# A nanobody against the Crenobacter Rho-binding antiterminator

The target, the Rho-binding antiterminator from Crenobacter (possibly one domain of it): MAGENMARPLCCKNPVFQESTMSSTYRPVACDYYSELELTCLSRKRCAIHYHDDAGREFETLARITDLVTRDAQEFAVLDDGGEIRLDRLISVDGKRRADYGEE

The starting nanobody (VHH): DVQLQESGGGSVQAGGSLTLSCTASGLDSDLYSFGWYRQAPGKERELIATIFTSGGTSYKDSVQGRFIITRDNTGDNTKSTVTLQMNRLKPEDTAVYYCNTVDIRTRTTTWGQGTRVTVSS

The site lies mainly on the target's β-strands, where His50, the acidic Glu58 and Glu60, and the hydrophobic Leu62 face the binder. In the binder's CDR2, Phe52 rests against target His50, Glu58 and Glu60, Thr53 hydrogen-bonds to Glu60, and Ser54 hydrogen-bonds to His50 and Glu60. In CDR3, Ile104 lies against target Glu60 and Leu62, and Arg105 also meets Leu62.

Residues are numbered sequentially along each chain, without an antibody numbering scheme. Every structure and outcome here reflects how a computer model sees the interface, and none is a laboratory measurement.

## CDR2 and CDR1 along target Glu58 and Glu60

Taken on its own, Ser58→Val is predicted to disfavor binding. The binder's Ser58 only grazes target Glu58, yet with valine the complex can no longer be placed reliably. So light a contact does not explain the loss, though a branched, nonpolar side chain may sit poorly beside an acid.

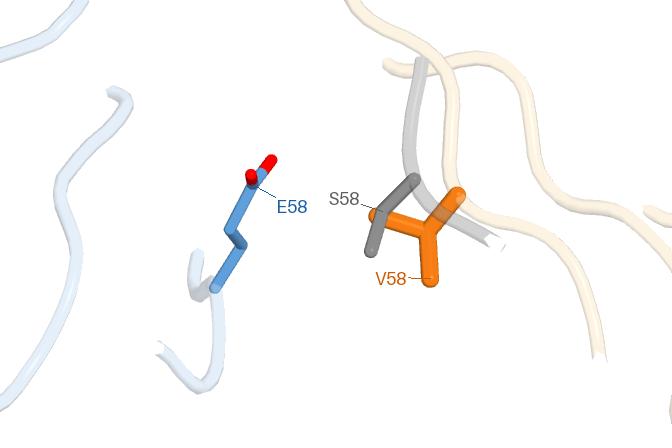
Binder Ser58→Val beside target Glu58, with the old side chain in gray, the new one in orange and the target in blue. Here and below, any dashes link polar atoms that lie close in one sampled model; the text counts only contacts that most of the models share.

With Ser33→Thr introduced, the predicted affinity holds steady. In CDR1, serine scarcely reaches target Glu60, whereas threonine forms a hydrogen bond to it. The new bond brings no evident gain, perhaps because CDR2 already supplies that glutamate with partners, and the change is not kept.

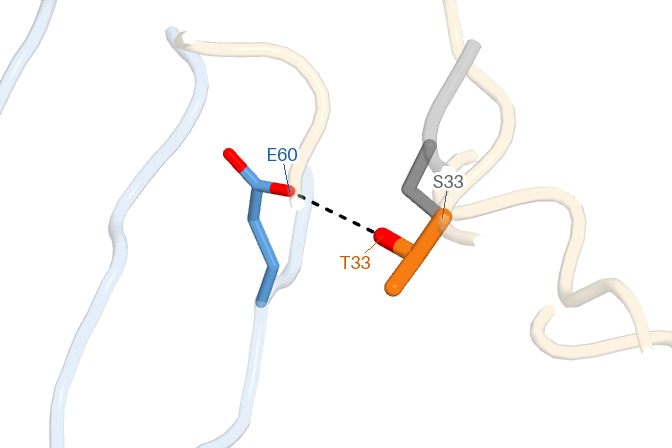
Binder Ser33→Thr with target Glu60.

The model suggests that Thr57→Ser does not affect recognition of the target. Both residues sit at the fringe of the CDR2 contact, just brushing target Glu58. Threonine's extra methyl group seems to matter little, and the starting design remains the best design so far.

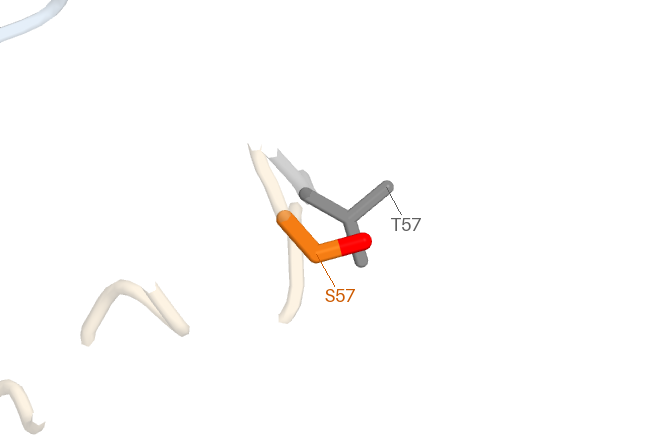
Binder Thr57→Ser, with no target residue near enough to be drawn.

By itself, Phe52→Met appears to weaken the modelled binding. The phenylalanine ring spans target His50, Glu58 and Glu60, while the methionine variant has no dependable pose. Methionine is also hydrophobic, so the loss suggests that this surface prefers a flat, rigid ring to a flexible chain.

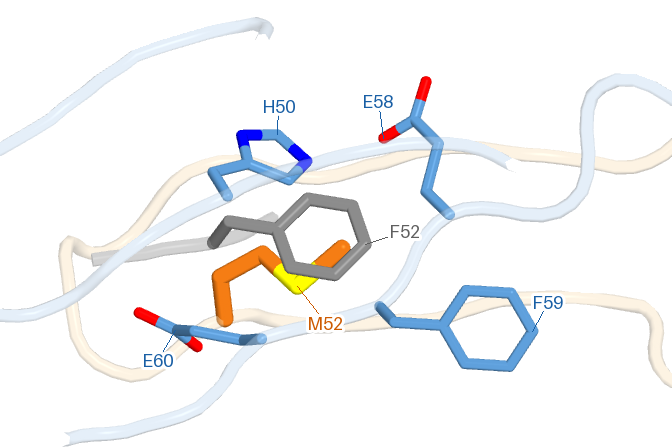
Binder Phe52→Met among target His50, Glu58, Phe59 and Glu60.

With Ser58→Gly introduced, the computed affinity falls sharply. Serine's marginal contact with target Glu58 gives way to an uncertain placement of the whole binder. Glycine removes the side chain and frees the backbone, so the cost may lie in the shape of CDR2 more than in a lost contact.

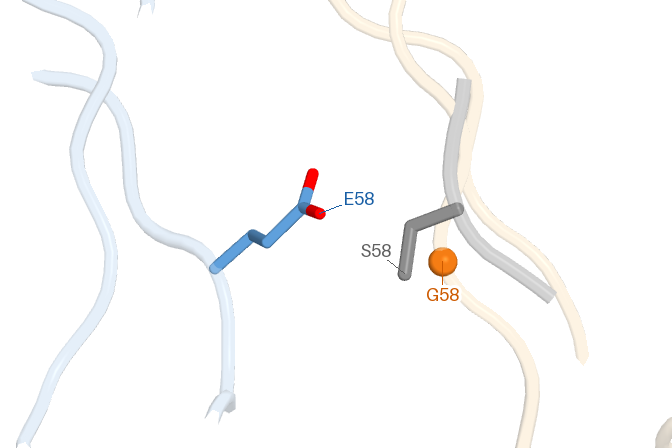
Binder Ser58→Gly next to target Glu58.

The model suggests that Phe52→Leu greatly hinders recognition. Without the ring against target His50, Glu58 and Glu60, no convincing complex emerges. Leucine is branched and cannot present an aromatic face, which supports the inference from methionine that hydrophobicity alone is insufficient here.

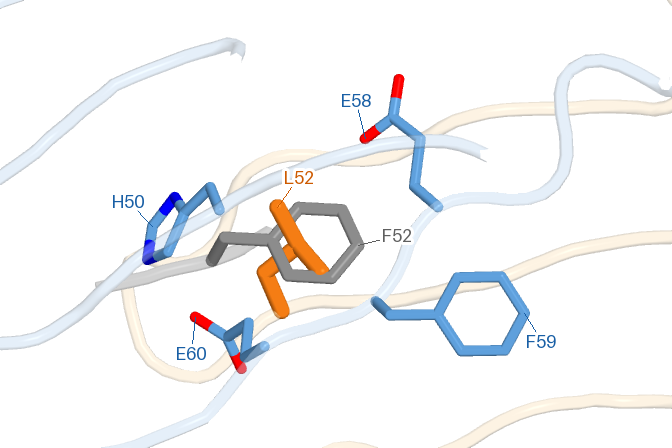
Binder Phe52→Leu with target His50, Glu58, Phe59 and Glu60.

Taken alone, Thr53→His is predicted to disfavor binding strongly. Threonine fits against target Glu60 and hydrogen-bonds to it through both backbone and side chain; with histidine, the arrangement is unresolved. Histidine can also donate a hydrogen bond, but its larger ring probably cannot reproduce the geometry of the small hydroxyl.

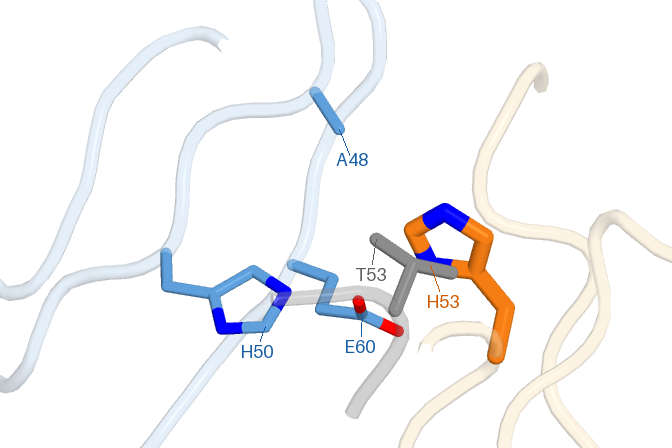
Binder Thr53→His near target Ala48, His50 and Glu60.

## CDR3 over target Glu60 and Leu62

With Ile104→Gly introduced into the still unchanged starting design, the expected affinity falls. Isoleucine covers target Glu60 and Leu62, and the glycine variant cannot be positioned with confidence. The likely cost is the loss of nonpolar bulk against the leucine and the glutamate's carbon chain.

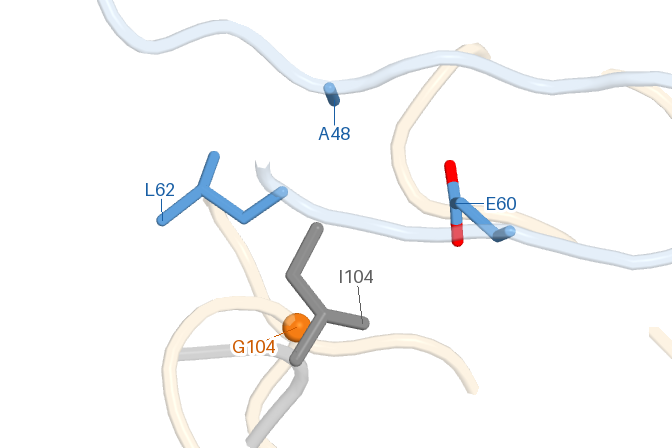
Binder Ile104→Gly laid onto the earlier design's pose, with target Ala48, Glu60 and Leu62.

The model suggests that Ile104→Pro severely hinders recognition. The same contacts with target Glu60 and Leu62 are at stake, and again no reliable complex results. Proline has less reach than isoleucine and also constrains the backbone, so it may distort CDR3. None of the changes up to here is carried forward.

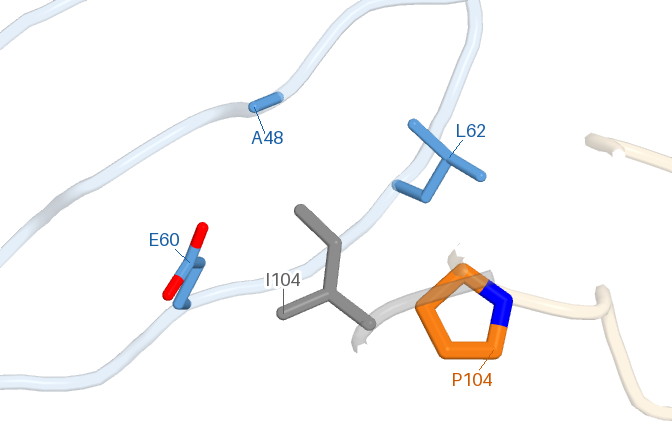
Binder Ile104→Pro with target Ala48, Glu60 and Leu62.

## The rim and the nonpolar contacts

On its own, Thr57→Ile is predicted to favor binding. Isoleucine, like threonine, only skims target Glu58, so the contacts do not explain the gain. Since serine is neutral here, a larger nonpolar side chain may help by supporting the binder's own loop. This variant becomes the best design so far.

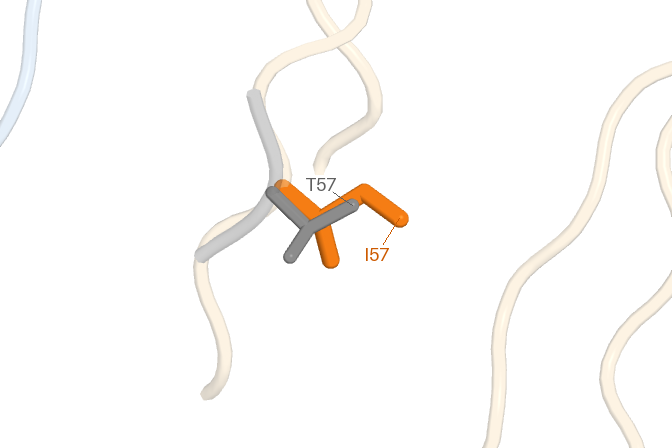
Binder Thr57→Ile, with no target residue close enough to appear.

With Phe52→Thr introduced alongside Ile57, the predicted affinity drops steeply. In this background the ring touches target Phe59 as well as His50, Glu58 and Glu60, whereas the threonine variant finds no clear seat. A small polar residue presumably cannot cover that surface, and Phe52 stays.

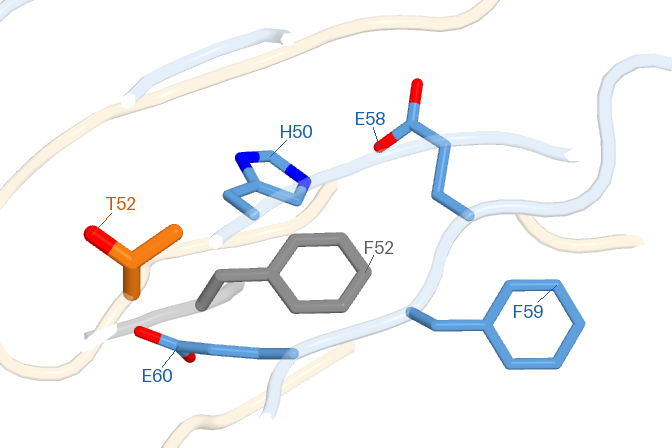
Binder Phe52→Thr facing target His50, Glu58, Phe59 and Glu60.

The model suggests that Ile104→Leu enhances recognition. Leucine keeps the contact with target Glu60 and gives up the one with Leu62, which the binder's Leu31 in CDR1 now meets. Unlike glycine and proline, leucine preserves isoleucine's bulk, and its different branching may let the loops settle more closely. Leu104 joins Ile57 in the best design so far.

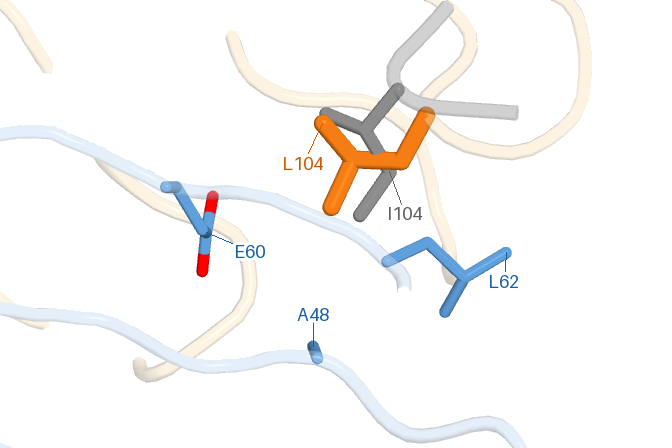
Binder Ile104→Leu beside target Ala48, Glu60 and Leu62.

## Charged and polar contacts around the strands

Taken on its own, Ser58→Glu appears neutral for predicted binding. Where serine hardly touches target Glu58, the binder's new glutamate lies against that residue and hydrogen-bonds to its backbone. It also brings two negative charges close together, which may cancel the benefit. Ser58 is retained.

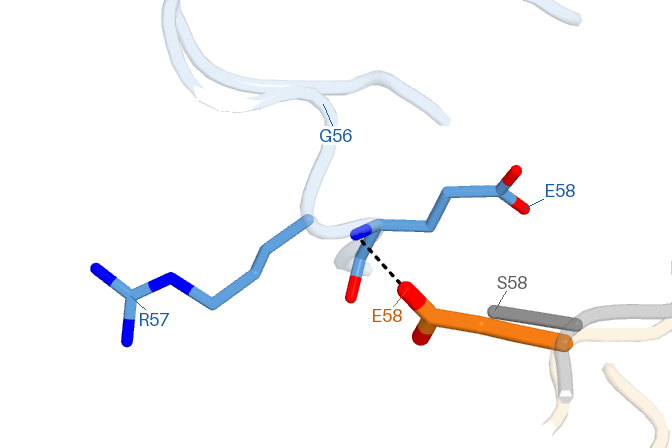
Binder Ser58→Glu with target Gly56, Arg57 and Glu58.

With Ser54→Asp introduced, the computed affinity rises. Like serine, aspartate rests against target His50 and hydrogen-bonds to it, and it adds a hydrogen bond to target Ser92 and a salt bridge with target Arg97. The bond from the binder's backbone to Glu60 is lost, and the new charge sits near that acid. The added partners apparently outweigh these costs, and Asp54 is carried forward with Ile57 and Leu104.

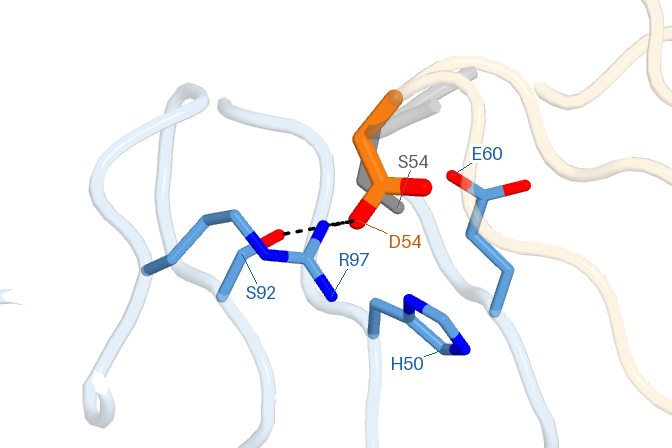
Binder Ser54→Asp among target His50, Glu60, Ser92 and Arg97.

The model suggests that Arg107→Tyr greatly impairs recognition. In the best design so far, this CDR3 arginine forms a salt bridge with target Asp81; with tyrosine, the binder's position becomes doubtful. Tyrosine is large but uncharged, so losing the charge pair is the most plausible cause. Arg107 stays.

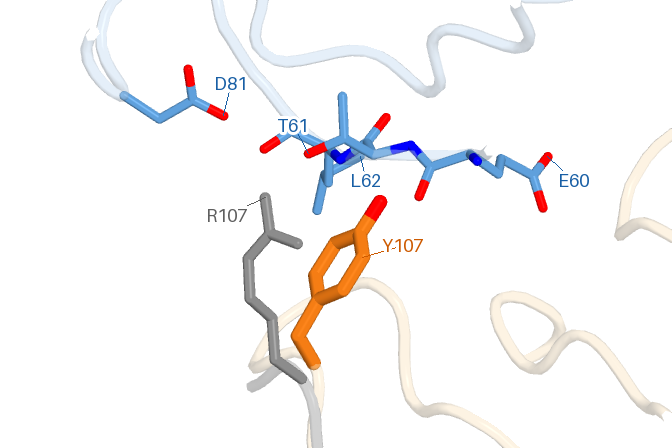
Binder Arg107→Tyr laid onto the earlier design's pose, with target Glu60, Thr61, Leu62 and Asp81.

Tried again in this newer background, Ser33→Thr is predicted to be binding-neutral. Serine's faint contact with target Glu60 becomes a closer fit, this time without a hydrogen bond. In neither background does the added contact translate into an advantage, and Ser33 is kept.

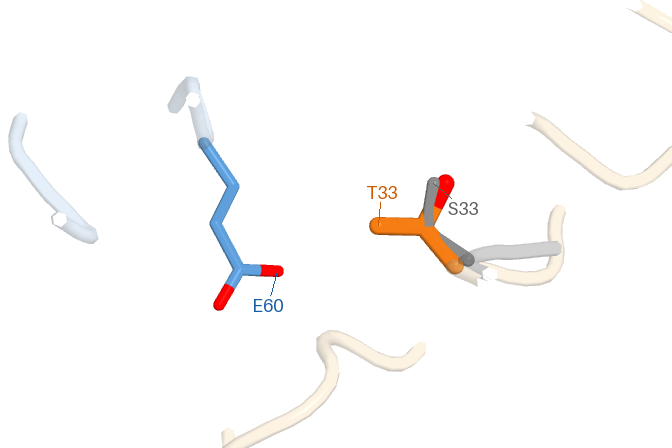
Binder Ser33→Thr beside target Glu60.

## The whole interface

The best design overall carries Ser54→Asp + Thr57→Ile + Ile104→Leu. It is predicted to bind far better than the starting design, and its interface is modelled with confidence.

Its sequence: DVQLQESGGGSVQAGGSLTLSCTASGLDSDLYSFGWYRQAPGKERELIATIFTDGGISYKDSVQGRFIITRDNTGDNTKSTVTLQMNRLKPEDTAVYYCNTVDLRTRTTTWGQGTRVTVSS

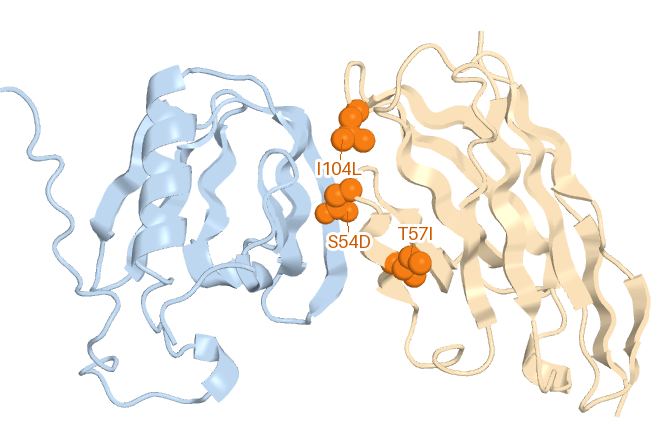
The whole final complex, with the target in pale blue, the binder in pale orange and the side chains that differ from the start as orange spheres.

The predictions favor a binder whose CDR2 covers the target's strands from His50 across to Glu58 and Glu60. That calls for phenylalanine's ring at binder position 52, the small hydrogen-bonding threonine at 53, and an aspartate at 54 that reaches target His50, Ser92 and Arg97. In CDR3, they favor a bulky aliphatic residue at 104, leucine over isoleucine, and a positive charge at 107 opposite target Asp81. Binder Leu31 and Arg105 cover target Leu62, though neither is varied in these trials.

At the rim, the predictions prefer isoleucine at binder position 57, tolerate serine or threonine at 33, and accept the polar serine or glutamate at 58. They argue against methionine, leucine or threonine at 52, histidine at 53, valine or glycine at 58, glycine or proline at 104, and tyrosine at 107. On this acidic face, an added negative charge looks most useful where the target offers a positive partner for it.